# Tuning a nanobody against Cmr5, substitution by substitution

The starting design was a 113-residue nanobody, modelled with its CDR2 and CDR3 loops against a largely helical face of Cmr5, a CRISPR type III-B/RAMP module-associated protein from Blautia.

Target sequence, possibly a single domain: MKNNEKFQTDVEMVPKALRDQAQTREPEEEAIGLYRKFTTTKQEPVRLAAALRGFFLPEAEDQEKEAYGIYLKSRIRPAVEALIDGDDVEKLEELESLGWLDGKNLDSFIRIARQKQKNAALVWFLHLKKEKNGFKDRDFSL

Starting nanobody: QVQLVESGGGLVQPGRSLRLSCAASGYDISRARVAWYRQAPGKQRELVASIFRLVGPKYADSVKGRFTISRDNGKNTVYLQMNSLKPEDTAVYYCNVSPYNYWGQGTQVTVSS

Folding the sequences together gives this model.
Amino acid sequence: MKNNEKFQTDVEMVPKALRDQAQTREPEEEAIGLYRKFTTTKQEPVRLAAALRGFFLPEAEDQEKEAYGIYLKSRIRPAVEALIDGDDVEKLEELESLGWLDGKNLDSFIRIARQKQKNAALVWFLHLKKEKNGFKDRDFSL
Amino acid sequence: QVQLVESGGGLVQPGRSLRLSCAASGYDISRARVAWYRQAPGKQRELVASIFRLVGPKYADSVKGRFTISRDNGKNTVYLQMNSLKPEDTAVYYCNVSPYNYWGQGTQVTVSS
């Protein structure tokens, strides 16, 4: 029995189940259902997926987005890794715009994106690293 | 206090152009994701276009090639250039800064002969 096949099936099944449920509802009903799943699930991968989906959903209520934000910020490494897996540079940039991606994790995220061959994320992280170092490089020329 | 103020809507004939503006105050949108949404009567709100700092702009399929989103950070403003307007583009257009959902009041666009 191959562990990779079982693990990969479990990972793919969780995001697909959330997507299929959300696709059959009005946007406001989707937001309510995601928040209920987020607050009640006992499975951390499901909670993370619900938070990542719900946080970026425009129909989510302010209190729900606040709760998602607190959770995602406390789990920022798993959240960013999940976004790298999806090559989701749009959401990566939204998290960066909030100030949640500090510079000391950048090298590890670059390695992950390169290792997993996520080219859009890799290019995006390299650009971000260059920007963060550019201000410091300019100051050393005194 | 964050405010987003949309402007530039109006009544135009099919085939004409409009340029919408979203001016922000109380919040620096230079690094943010800014998007245009639209909502026609009896329909769900839909994403029209979004602009990021590093990621390239995104468009709904129904507006690709006709609409262009752009940003002027010196004016803290985002634009939507709408060319070749069609009656199905008729809607209230809203500006949005995500993920914490700052919304403008909306501007009406009506395309009618």
């Amino acid at each position: 029995m191959k562990n990779n096949e079982k693990f990969q099936t479990d990972v793919e099944m969780v995001p697909k189940a959330l997507r299929d449920q959300a696709q059959t509802r009005e946007p406001e009903e989707e937001a309510i259902g995601l928040y209920r799943k987020f607050t009640t699930t006992k499975q951390e991968p499901v909670r993370l997926a619900a938070a990542l989906r719900g946080f970026f959903l425009p129909e989510a209520e302010d209190q729900e987005k606040e709760a998602y934000g607190i959770y995602l910020k406390s789990r920022i490494r798993p959240a960013v890794e999940a976004l790298i897996d999806g090559d989701d540079v749009e959401k990566l940039e939204e998290l960066e715009s909030l100030g949640w991606l500090d510079g000391k994790n950048l090298d590890s995220f670059i390695r992950i994106a390169r290792q997993k061959q996520k080219n859009a994320a890799l290019v995006w992280f390299l650009h971000l690293k260059k920007e963060k170092n550019g201000f410091k490089d300019r100051d050393f020329s005194l | 206090q964050v405010q987003l103020v949309e402007s530039g809507g109006g009544l135009v004939q099919p085939g004409r152009s409009l340029r919408l503006s979203c001016a922000a105050s109380g919040y620096d949108i230079s690094r943010a994701r800014v998007a245009w949404y639209r909502q026609a009567p009896g329909k769900q709100r839909e994403l029209v276009a979004s602009i990021f700092r590093l990621v390239g702009p995104k468009y709904a399929d129904s507006v690709k090639g006709r609409f262009t989103i752009s940003r002027d950070n010196g004016k803290n403003t985002v634009y939507l250039q709408m060319n070749s307007l069609k009656p199905e583009d008729t809607a209230v257009y809203y500006c949005n800064v995500s993920p914490y959902n700052y919304w403008g009041q909306g501007t009406q666009v009506t395309v009618s002969s």

Residues are numbered sequentially along each chain, without an antibody numbering scheme. All structures were predicted, and every effect came from comparing modelled interfaces, with nothing measured.

In CDR2, the binder's F52 lay on target E90 and E93, while R53, L54 and V55 made backbone hydrogen bonds to E93. Binder R53 formed salt bridges with target E96 and E131, and CDR1's R31 also paired with E96. In CDR3, P99 and Y100 rested on a hydrophobic patch around target F55 and L98. Each mutant was built on, and compared with, the best design so far: the incumbent.

## R31S+L54F+Y100E

This mutant was computed to be strongly unfavorable, and it had no reliable pose. It removed the arginine paired with target E96, enlarged the leucine against target W124, and put a charge where tyrosine had covered target F55 and L98. Any of these could have hurt.

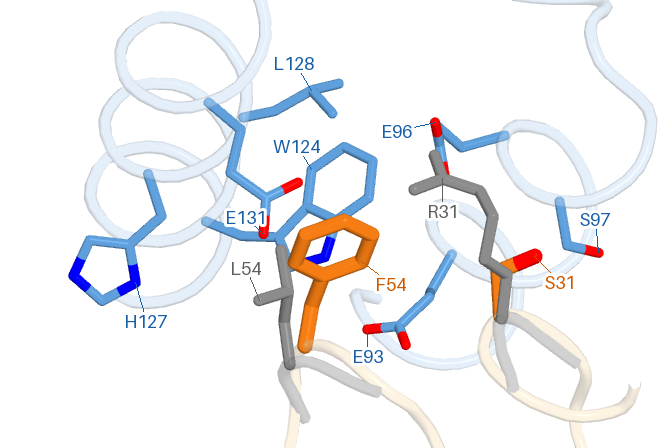
L54F and R31S overlaid on the earlier pose near target E96 and W124, with old side chains gray, new ones orange and target residues blue. Here and below, any dashes link polar atoms that lie close in one sampled model; the text goes by what most predictions agree on, which may be fewer bonds.

## P99L

P99L was computed to be unfavorable. Leucine still touched target F55 and F56, but lost proline's packing on target L98 and its backbone hydrogen bond to target K65. Binder N101 also let go of target P58. Proline restricts the backbone, so it may have been holding CDR3 in a shape that suited this patch.

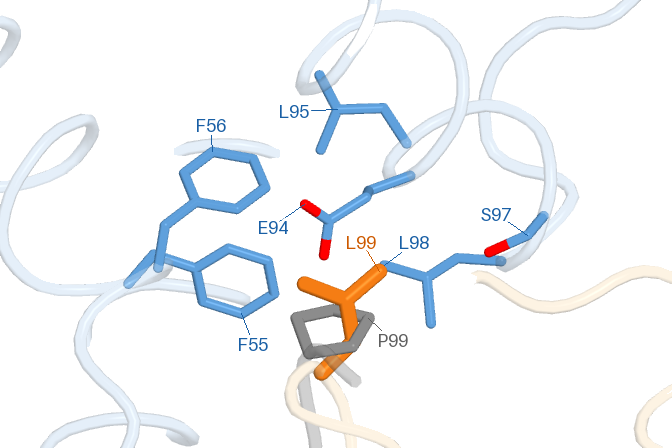
P99L beside target F55, F56 and L98.

## V55R+G56R+N101R

The computed effect of these arginines was very unfavorable, leaving no trustworthy pose. In the binder, V55 had packed on target V89 and E93, G56 had made no steady contact, and N101 had hydrogen-bonded to the backbone of target P58. Positive charge might seem suited to an acidic surface, but the added bulk may not have fitted.

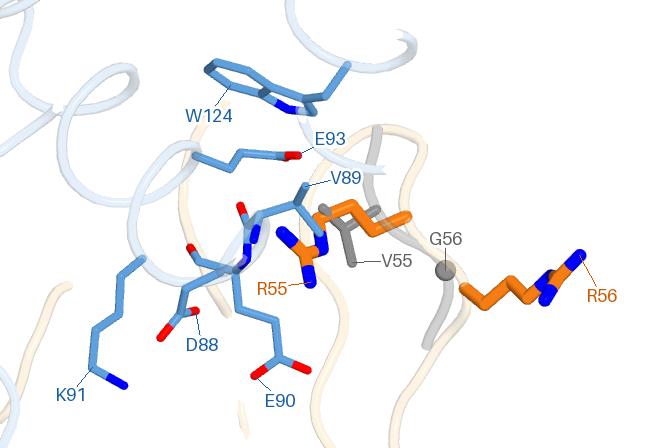
V55R and G56R overlaid on the earlier pose near target V89, E90 and E93.

## R31T+F52Y+N101W

Together, these substitutions were computed to be highly unfavorable. Tyrosine kept phenylalanine's contacts and added a hydrogen bond to target E94. However, threonine gave up the salt bridge to target E96 and only grazed S97, while tryptophan kept target K65 but lost P58. The losses plausibly outweighed the gain.

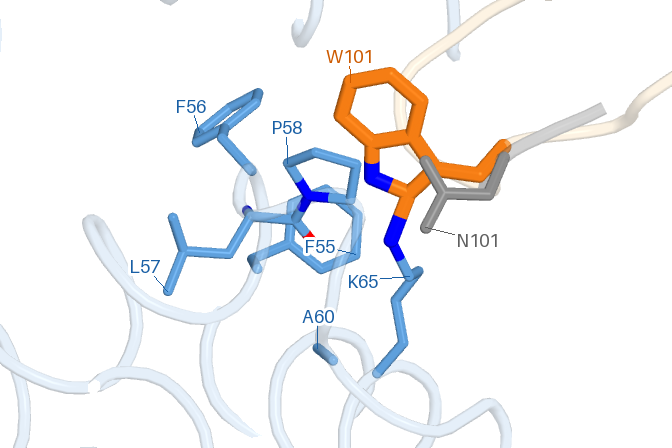
N101W near target P58 and K65.

## F52K

On its own, F52K was computed to be sharply unfavorable. Phenylalanine had lain against target E90 and E93, whereas the lysine mutant could not be placed with confidence. Glutamate has a short hydrocarbon stretch beneath its charge, and a flat ring probably covered those stretches better than a flexible, charged chain.

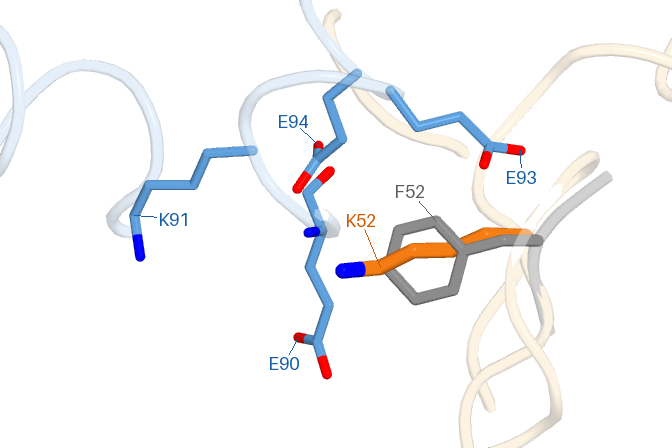
F52K overlaid on the earlier pose beside target E90, E93 and E94.

## L54R

L54R was likewise computed to be very unfavorable, with no dependable pose. Leucine had packed against target W124 while its backbone bonded to target E93. Despite the glutamates nearby, this spot seemed to call for a nonpolar side chain.

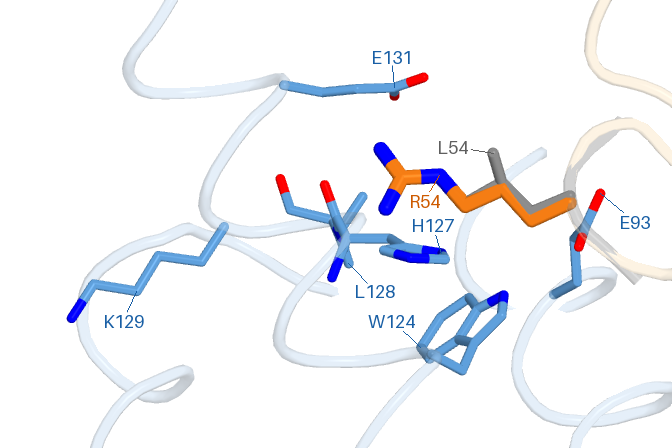
L54R overlaid on the earlier pose near target E93, W124 and E131.

## L54I

The move to isoleucine was computed to be favorable, and this mutant became the incumbent. Residue 54 kept its backbone hydrogen bond and its contact with target W124, and now also packed on target E93 and H127. Isoleucine is leucine's size but branches closer to the backbone, which apparently filled the space better. The gain came even though binder R31 now sat near a like charge, target K132.

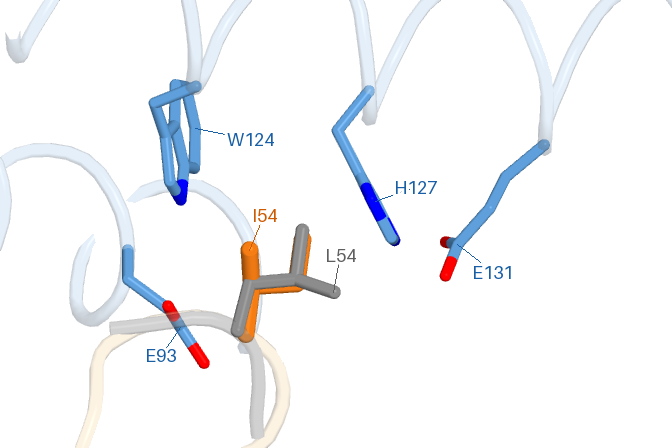
L54I among target E93, W124 and H127.

## I54H

Histidine here was computed to be strongly unfavorable and yielded no convincing pose. Isoleucine had nestled among target E93, W124 and H127. A flat, polar ring was probably a poor substitute for that branched hydrocarbon.

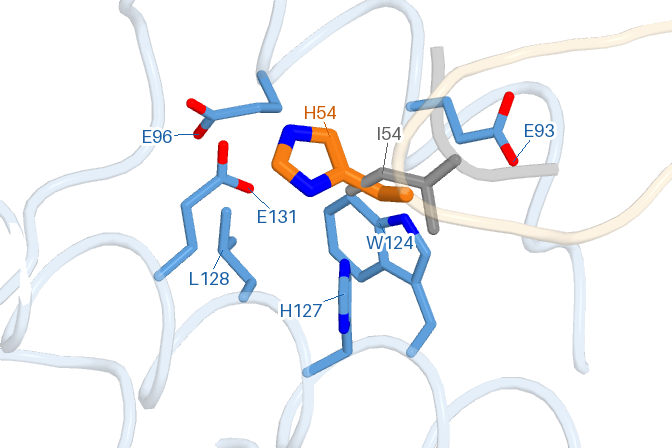
I54H near target E93, W124 and H127.

## R33T+V55L+Y100L

This combination was computed to be favorable and took over as the incumbent, retaining I54. Leucine at binder position 55 reached beyond target V89 to E90 and W124. Threonine stayed against target E94, as arginine had, and binder F52 and P99 now packed there too. Leucine at 100 kept target L98 but shed tyrosine's contacts with F55 and K65.

Binder R31 also no longer sat close to target K132. Fuller packing around CDR2 could explain the gain, but no substitution was tested alone.

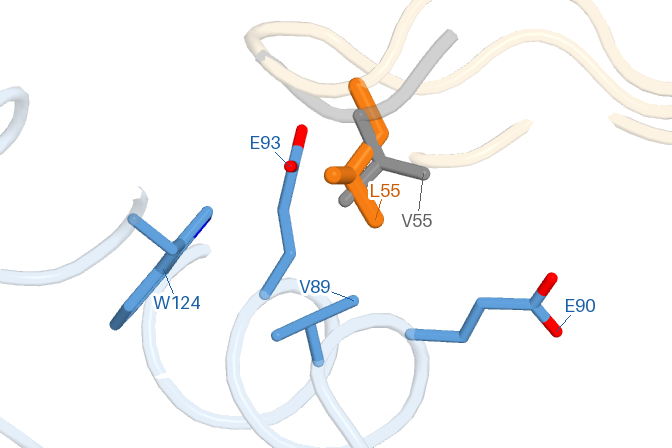
V55L against target V89, E90 and W124.

## F52L+I54L+N101R

These changes were computed to be markedly unfavorable. Leucine at 52 touched target V89 but lost E94. Restoring leucine at 54 traded packing on target E93 and H127 for L128, reversing an earlier gain. Arginine at 101 lost target P58 and scarcely reached K65, so both loops may have contributed.

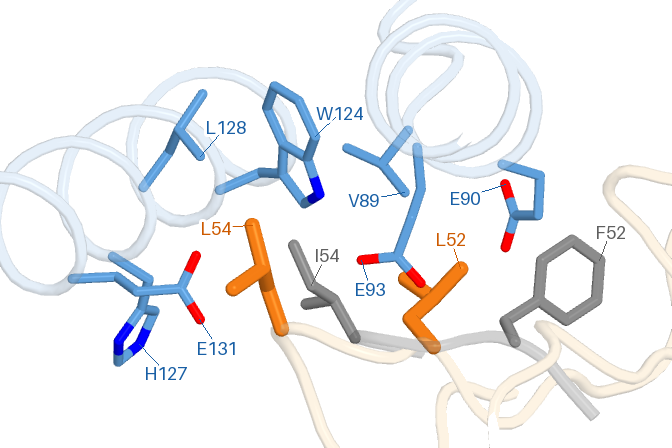
I54L and F52L near target E90, E93, W124 and H127.

## T33H+S98K+P99Y

The result was computed to be heavily unfavorable, and the pose shifted. Lysine exchanged serine's hydrogen bond to target E94 for a salt bridge with E90, while histidine only brushed E94. Tyrosine hydrogen-bonded to target E90 but abandoned proline's contacts with F55, L98 and K65. Framework residue Q44 also left target E26 and P27. The new polar contacts apparently could not make up for the original seating.

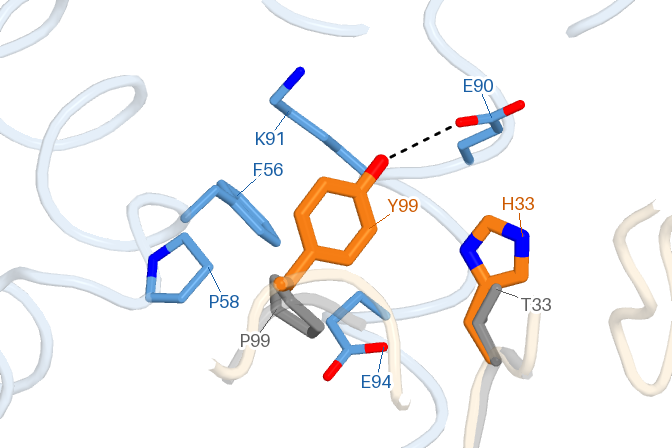
P99Y and T33H near target F56, E90 and E94, with the old binder overlaid on the new pose.

## F52G

Removing this side chain was computed to be very unfavorable. Phenylalanine had spanned target E90, E93 and E94, whereas glycine hardly touched E93. Binder I54 lost its packing on E93, and Q44 lost its contacts too. Binder K58 gained a salt bridge with target E90, yet the pattern suggested that the ring mattered more and supported the wider interface.

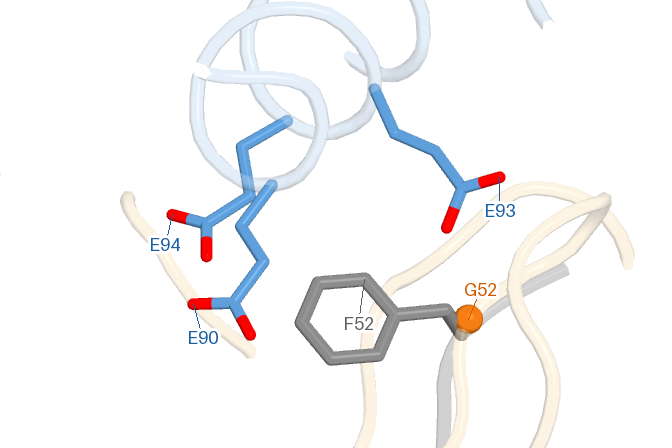
F52G beside target E90, E93 and E94.

## I54F

I54F was computed to be strongly unfavorable. The ring kept target E93 and W124 and reached L128 and E131, but lost H127. Meanwhile, binder L55 came off target W124 and F52 came off target E94. The larger residue seemed to make its contacts at its neighbors' expense.

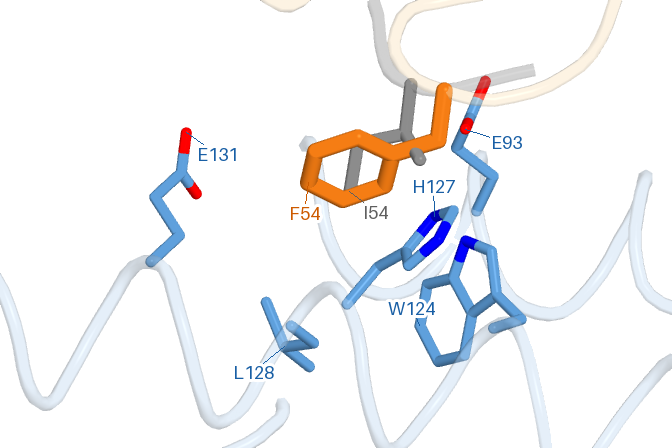
I54F among target W124, H127, L128 and E131.

## F52H+K58R+S98H

For this mutant, the computed effect was highly unfavorable, with a shifted pose. Histidine at 52 hydrogen-bonded to target E93 and touched V89, but lost the packing across the glutamates. Histidine at 98 kept a hydrogen bond to target E94. Arginine, where lysine had barely reached target E90, formed a salt bridge with it and bonded to the backbone of target D87. Lost contacts at binder Q44 and I54 may have offset these additions.

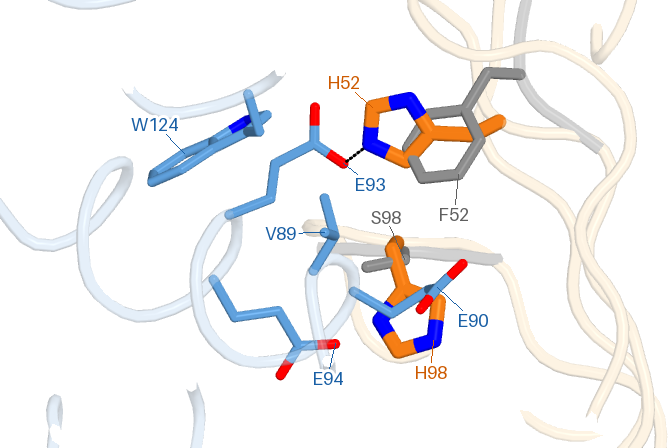
F52H and S98H near target E90, E93 and E94, with the old binder overlaid on the new pose.

## T33V+S98L+L100I

These substitutions were computed to be severely unfavorable, and the nanobody adopted a different pose. Valine met target V89 instead of E94, leucine at 98 landed on target N119 and A120, and isoleucine made no lasting contact. Losing serine's hydrogen bond to target E94 was one possible cause, but the new contacts could not show what triggered the move.

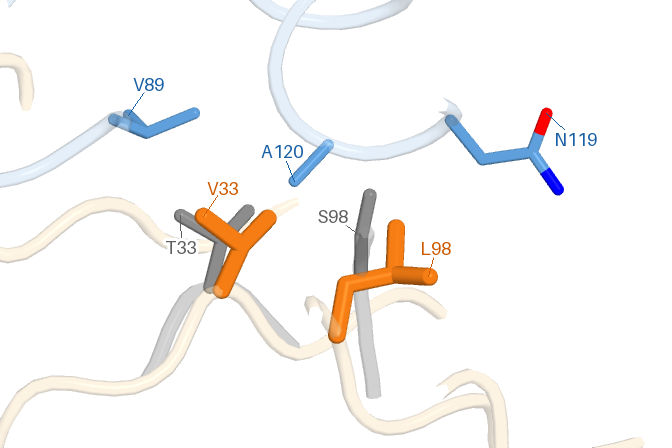
S98L and T33V near target V89, N119 and A120, with the old binder overlaid on the new pose.

## P99E

P99E was computed to be very unfavorable and also changed the pose. Proline had packed on target F55, F56, E94 and L98, while glutamate found no steady partner. Beyond loosening the loop, it brought negative charge to a hydrophobic patch bordered by an acidic residue, a likely mismatch.

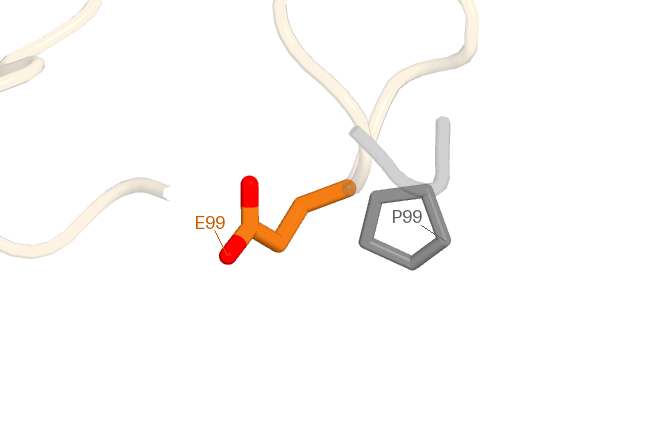
P99E with the old binder overlaid on the new pose, where no target residue is close enough to draw.

## F52L

Tested alone, F52L was computed to be unfavorable, though less so than lysine or glycine had been. Leucine held on to target E90 and E93 but missed E94. A nonpolar side chain apparently did part of the job, without the ring's breadth.

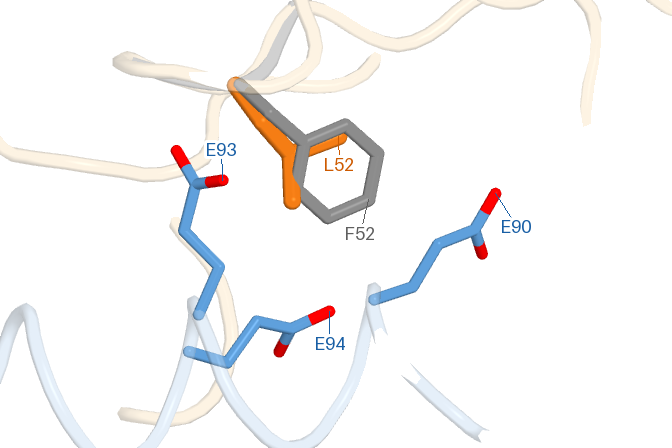
F52L beside target E90, E93 and E94.

## The final design

The best design overall carried R33T+L54I+V55L+Y100L. It was computed to be far more favorable than the start, with a confidently predicted interface.

Final nanobody: QVQLVESGGGLVQPGRSLRLSCAASGYDISRATVAWYRQAPGKQRELVASIFRILGPKYADSVKGRFTISRDNGKNTVYLQMNSLKPEDTAVYYCNVSPLNYWGQGTQVTVSS

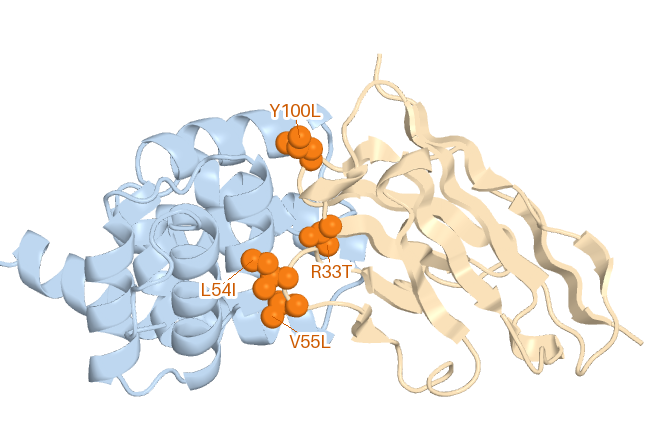
The final complex, with the target pale blue, the binder pale orange and side chains that differ from the start as orange spheres.

## What this target wants from a binder

The predictions favored close nonpolar packing by CDR2, even on an acidic surface. Binder position 52 did best with phenylalanine across target E90, E93 and E94. Position 54 preferred isoleucine against target W124 and H127, and rejected arginine, histidine and phenylalanine. Binder R53, never varied, supplied salt bridges to target E96 and E131, while the loop's backbone bonded to E93.

In CDR3, the predictions favored proline at 99 on target F55, F56 and L98. Binder S98 and N101 hydrogen-bonded to target E94 and the P58 backbone, and every mutant replacing either fared much worse, though always with other changes present. Likewise, T33, L55 and L100 were supported only as a group.

The modelled results argued against putting charge at 52, 54 or 99, and against adding bulk or polar contacts that unseat neighboring residues. They favored keeping the pose and refining the fit with modest changes in side-chain shape.